Interviewer: How does a binder grip a surface where acidic side chains sit right beside hydrophobic ones? That is the problem at this site on a DUF7661 family protein from Enterobacterales.

The target sequence is: MMVFNVFGRTIGVKAAESGWKLYRVDLTENKHSPLRGYVIPPDVELNDLTQWLDDIFHEMATAENSEVKHLK

The starting minibinder, 93 residues long, is: PSDEEILEMAKNKVIEVFNEFGLEKEGKEFAERLEYIFEVGKQTGKLSFVVSYLKKLIEILERYRKMGSKERLELFYINKAPADQEFIELLNQ

In silico complex, binder last:
Amino acid sequence: MMVFNVFGRTIGVKAAESGWKLYRVDLTENKHSPLRGYVIPPDVELNDLTQWLDDIFHEMATAENSEVKHLK
Amino acid sequence: PSDEEILEMAKNKVIEVFNEFGLEKEGKEFAERLEYIFEVGKQTGKLSFVVSYLKKLIEILERYRKMGSKERLELFYINKAPADQEFIELLNQ
Repeated sequence: MMVFNVFGRTIGVKAAESGWKLYRVDLTENKHSPLRGYVIPPDVELNDLTQWLDDIFHEMATAENSEVKHLK
Repeated sequence: PSDEEILEMAKNKVIEVFNEFGLEKEGKEFAERLEYIFEVGKQTGKLSFVVSYLKKLIEILERYRKMGSKERLELFYINKAPADQEFIELLNQ
């Protein structure tokens, strides 16, 4: 599972048959739970995931958390 | 421009771009949701966060318009529903 910092939120991304699945990740407790209602098709390349997450969640950006970063 | 003018600019941009791709119902619904989000921002004293979102949304929509893909715009709209709902919940905290 890939992990991103999305404007200060930890979001996990995992490939599945019908596209990419999103997860809320707690790195402190090493837990994750699915985020429902999001649809990212399988033809979105790995290099484009950062931009998709930025576009989807841009309302969450703050001066202190202004970027989407790939963590792992 | 005033905060209300920025709201009107964002709503007009949504309607224009979505109409160009035949997504008129979706554009109308999105514009109505932006009105609601703006009102929540006013009531919670967090209007500056909403205005920042609206300005960025205008830029994003222009990029999707230039991309020329109805499917990508439609997927963006689908994904914004849960993201906007979470934002509304945060504004009310």

Designer: It has to cover the nonpolar groups while leaving the charges with partners or water. Initially, binder helix 3 meets the target's helical residues D55, H58 and E59, while helix 4 runs from the target loop around V39 and P41 across to I56 and M60. All structures and binding effects here are computed predictions, not laboratory measurements.

Interviewer: The first trial combines binder substitutions R72Y, F76K and A83M. What happens?

Designer: They are predicted to diminish binding sharply. In the starting helix 4, R72 forms a salt bridge with target D43, F76 rests against target D55, and A83 makes a backbone hydrogen bond to target Y38. The variant has no reliable placement, so the cause is unclear. The starting sequence remains the working design.

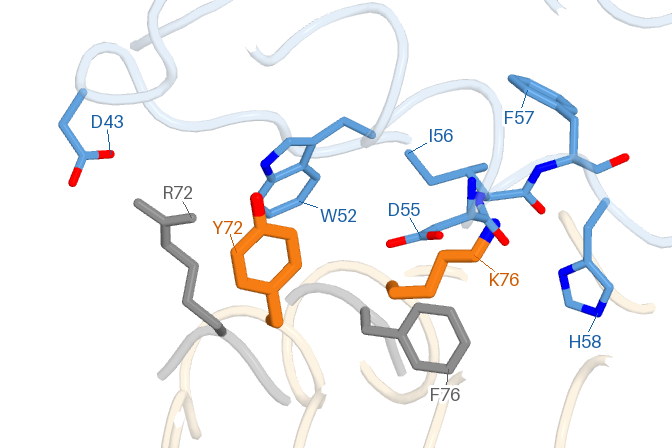
R72Y and F76K overlaid on the earlier pose, with old side chains gray, new ones orange, and target residues including D43, W52 and D55 blue. These views use one predicted model apiece and draw its polar contacts as dashes; a bond that most other predictions lack is treated as absent in the text.

Interviewer: What about R63K with F76L?

Designer: This pair is predicted to boost binding. On helix 3, lysine preserves the salt bridge to target D55. Leucine at 76 only grazes target I56, and binder K80 gains a hydrogen bond to the target's D55 backbone. Removing an aromatic ring from beside an acid may help, though neither substitution is isolated. Both enter the working design.

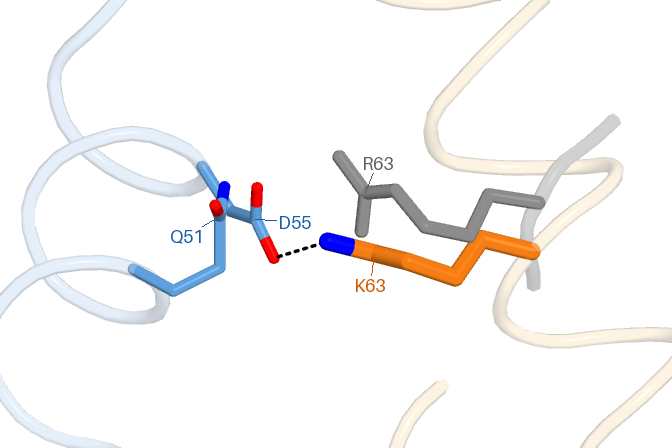
R63K beside target Q51 and D55.

Interviewer: And K56Q with M67L?

Designer: Predicted binding is greatly diminished. Glutamine lies against target H58 as lysine does, while position 67 gives up only a marginal contact with target D43. Binder K80 loses its new hydrogen bond, but these small shifts hardly explain the drop.

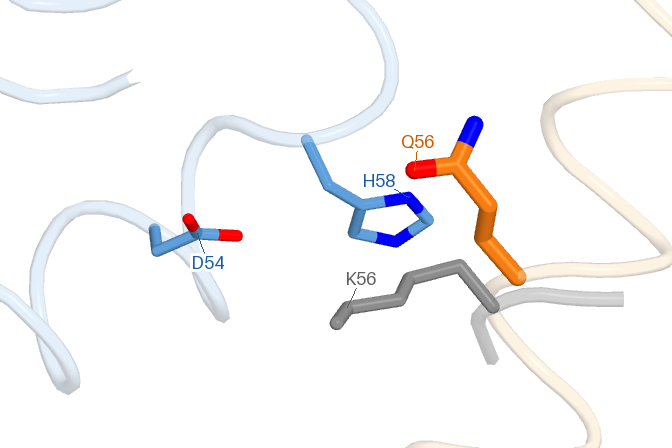
K56Q near target D54 and H58.

Interviewer: How do Y53F and R72I fare?

Designer: They are predicted to diminish binding severely. In the working design, Y53 leans on target E59, and R72 reaches target P41 and D43. Both substitutions strip polar groups from beside acids, which may be unfavorable, but the variant's pose is too uncertain to tell.

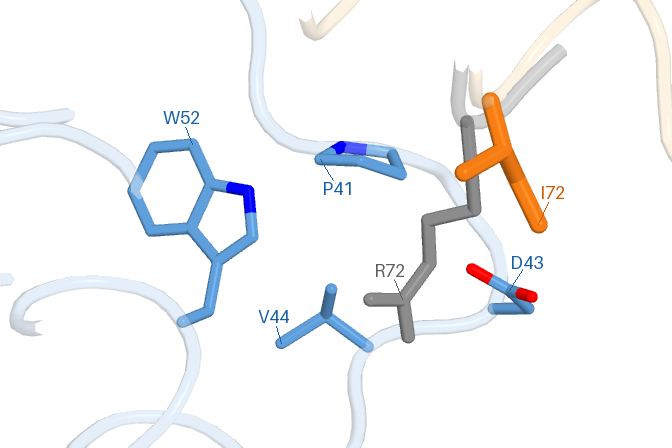
R72I overlaid on the earlier pose, near target P41, D43 and W52.

Interviewer: What comes of K63N with K80Y?

Designer: Modelled binding is again much diminished. Binder K63 pairs with target D55, while K80 pairs with target E59 and hydrogen-bonds to the target backbone at D55 and I56. No dependable pose emerges, plausibly because neither replacement offers those acids a positive charge.

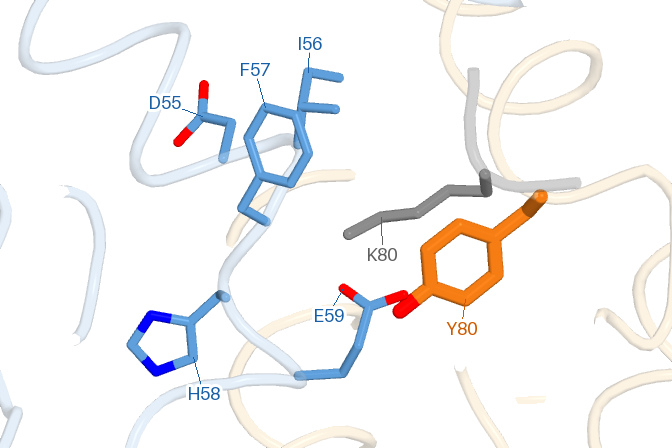
K80Y overlaid on the earlier pose, beside target D55, I56 and E59.

Interviewer: And I78M with D84H?

Designer: Together they are predicted to boost binding. Position 78 goes from brushing target G37 to having no stable contact. Binder D84 holds a negative charge close to target E59, whereas histidine, usually neutral, just skims it. Relief of that repulsion is a reasonable inference, though the pair shares the credit. The working design takes both.

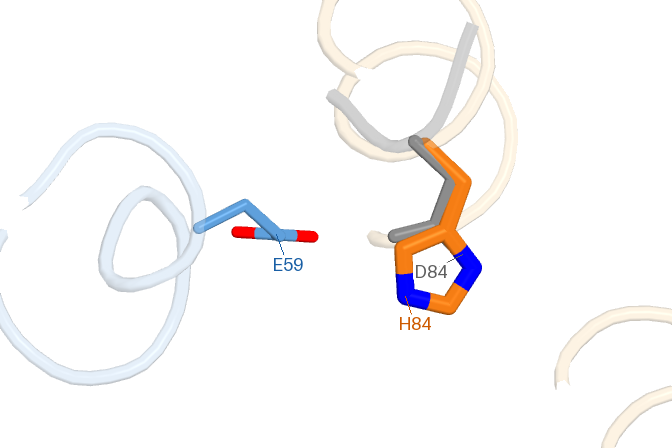
D84H beside target E59.

Interviewer: What do R72E and F87I do?

Designer: They are expected to diminish binding greatly. Isoleucine at 87 still covers target E59 and M60, but glutamate at 72 loses arginine's contacts with target P41 and D43. Charge reversal near that aspartate may turn attraction into repulsion.

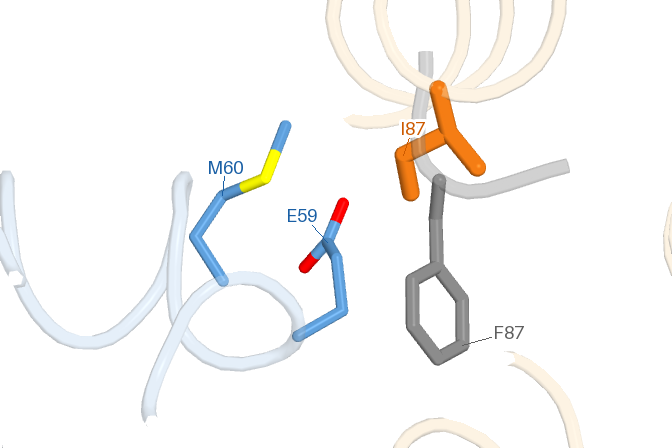
F87I against target E59 and M60.

Interviewer: How about L75I with N79P?

Designer: Predicted binding diminishes steeply. Binder L75 sits on target V39 and P41, and N79 hydrogen-bonds to the V39 backbone. Proline cannot donate that bond and tends to disrupt helices, while isoleucine branches closer to the backbone than leucine. Either could matter, since the variant cannot be placed reliably.

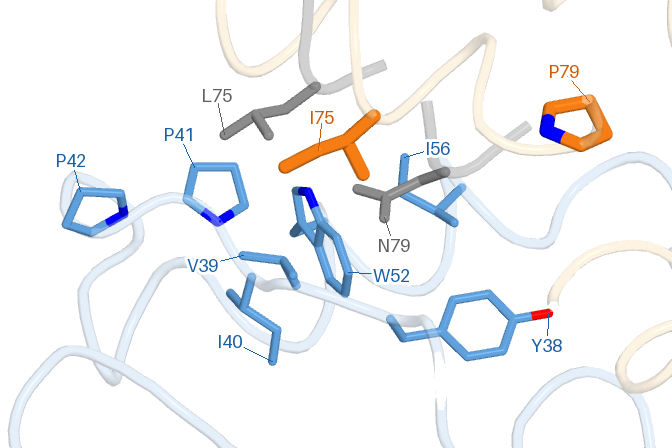
L75I and N79P near target Y38, V39, P41 and W52.

Interviewer: What follows from K56V and I60L?

Designer: They are predicted to diminish binding by a wide margin. These helix 3 positions still touch target H58 and D55, respectively. Farther away, binder E86 switches its salt bridge from target R9 to R24, and binder E71 leaves target P42. The contacts offer no clear explanation.

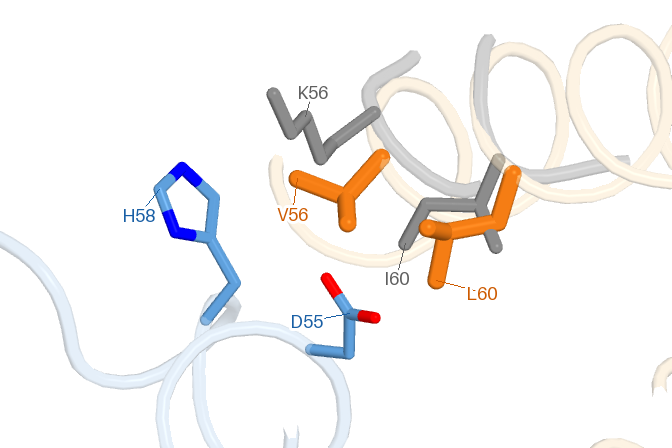
K56V and I60L near target D55 and H58, with the old binder overlaid on the new pose.

Interviewer: And the trial with L75F, E86K and F87Y?

Designer: That combination is predicted to diminish binding. Phenylalanine at 75 adds target P42 to its loop contacts, and tyrosine at 87 keeps target E59 and M60. Lysine at 86, however, forfeits the salt bridge to target R9, which may outweigh the extra packing.

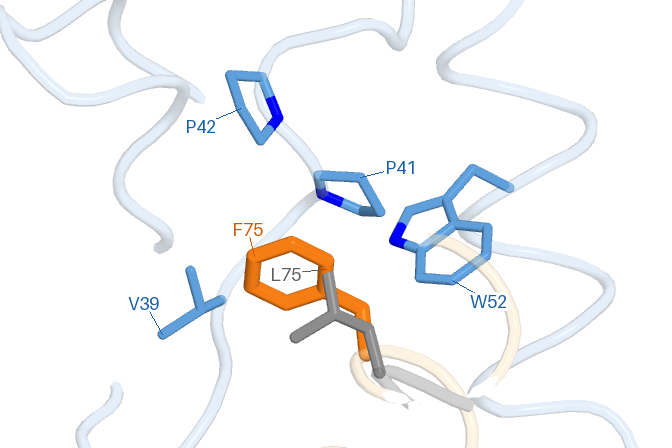
L75F among target V39, P41, P42 and W52.

Interviewer: What if I60L comes with A83V?

Designer: Computed binding is diminished. Leucine stays against target D55, but position 83 loses its backbone hydrogen bond to target Y38, and binder Y64 loses its bond to D55. Branched valine may fit poorly where alanine allows a close approach.

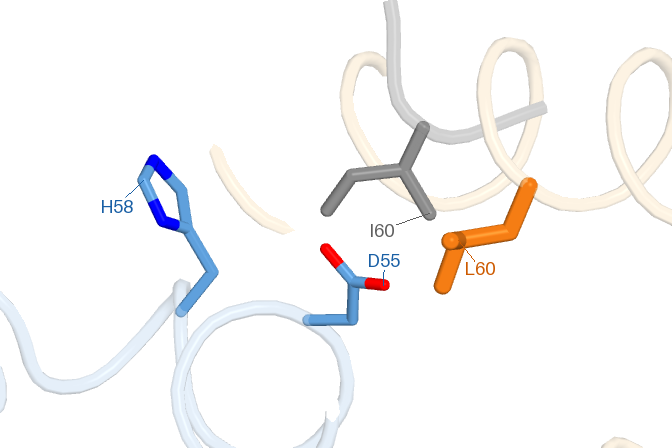
I60L beside target D55 and H58.

Interviewer: And I60L with R72Y?

Designer: Predicted binding is essentially unchanged. Leucine again contacts target D55, while tyrosine trades target P41 and D43 for target W52, which binder L75 now also touches. Aromatic packing may compensate for the missing salt bridge. The working design stays as it is.

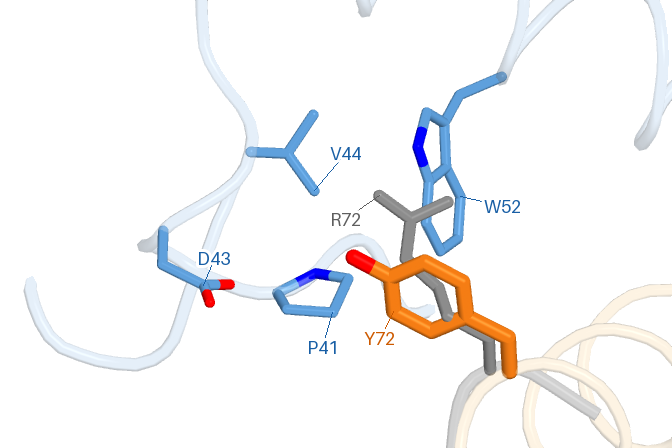
R72Y near target P41, D43 and W52.

Interviewer: What happens with Y64F, A83R and L90A?

Designer: They are predicted to diminish binding heavily. Phenylalanine lacks the hydroxyl that binder Y64 offers target D55, arginine adds bulk near target Y38, and alanine shortens a side chain that only skims target R9 and M60. Without a trustworthy pose, their effects remain unresolved.

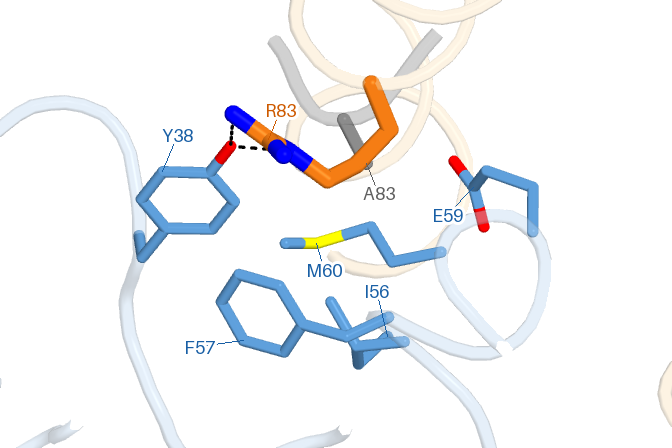
A83R among target Y38, I56 and F57.

Interviewer: How do F49L, I60Q and E86K fare?

Designer: Modelled binding is strongly diminished. Position 49 loses a faint contact with target T62, although glutamine at 60 gains hydrogen bonds to target D55. Lysine at 86 abandons target R9 and sits near the positive target R24, so repulsion may contribute.

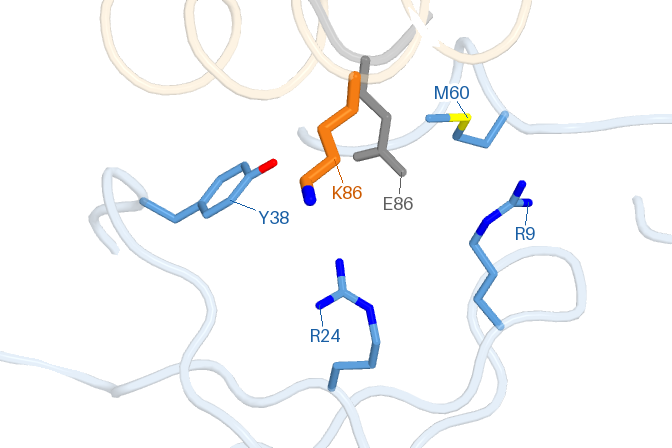
E86K near target R9, R24 and M60.

Interviewer: What about K63R, M78I and F87Y?

Designer: These are predicted to boost binding. The restored arginine keeps the salt bridge to target D55, and the restored isoleucine lightly touches target G37 and V39. Tyrosine still covers target E59 and M60, where a ring bearing a hydroxyl may suit the mixed surface. Binder Y53 and I60 also gain contact with target H58, and binder R72 shifts toward target W52. No substitution earns sole credit, and all three join the working design.

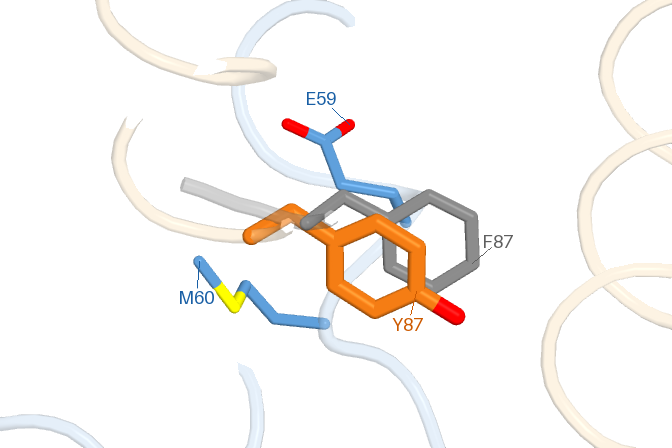
F87Y against target E59 and M60.

Interviewer: And N79I, H84E and E86D?

Designer: They are predicted to diminish binding drastically. Isoleucine cannot make N79's side-chain hydrogen bond to target V39, glutamate returns an acid beside target E59, and aspartate shortens the side chain now paired with target R24. Each is a plausible cost, but the variant has no convincing pose.

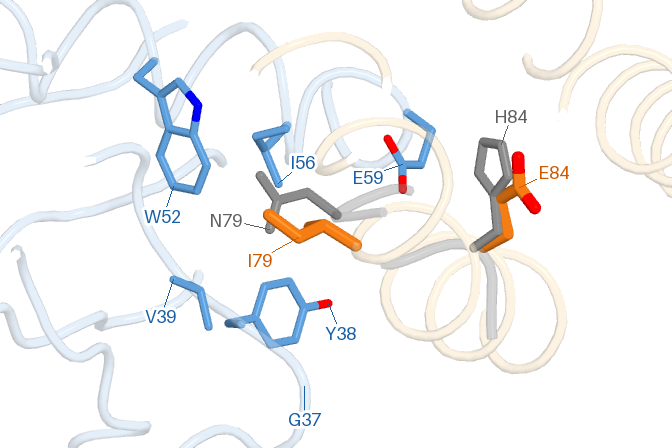
N79I and H84E near target Y38, V39, I56 and E59.

Interviewer: Which design is best overall?

Designer: The one from the fifteenth trial, which is predicted to bind far better than the start, with a confidently modelled interface. Since positions 63 and 78 revert, its net substitutions are F76L, D84H and F87Y.

Its sequence is: PSDEEILEMAKNKVIEVFNEFGLEKEGKEFAERLEYIFEVGKQTGKLSFVVSYLKKLIEILERYRKMGSKERLELLYINKAPAHQEYIELLNQ

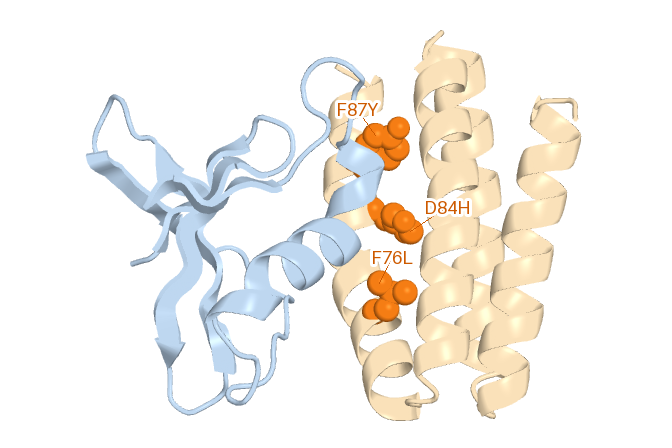
The final complex, with the target pale blue, the binder pale orange, and side chains differing from the start as orange spheres.

Interviewer: So what does this target want from a binder?

Designer: The predictions favor positive charges and hydrogen-bond donors facing the target's acidic helix: arginine or lysine at binder 63 and tyrosine at 64 for target D55, and lysine at 80 for target E59 and the nearby backbone. Along the target loop, they favor leucine at binder 75, asparagine at 79 for the V39 backbone, and a small alanine at 83.

Elsewhere on the binder, the best model has leucine at 76, histidine at 84, glutamate at 86 facing a target arginine, and tyrosine at 87 over target E59 and M60. Binder Y53, K56 and I60 gather around target H58, and position 72 appears to accept arginine or tyrosine against target W52.

The predictions argue against acids at binder 72 or 84, lysine at 86, bulk at 83, and losing the donors at 79 and 80. Because every trial combines substitutions, each of these single-position preferences remains an inference.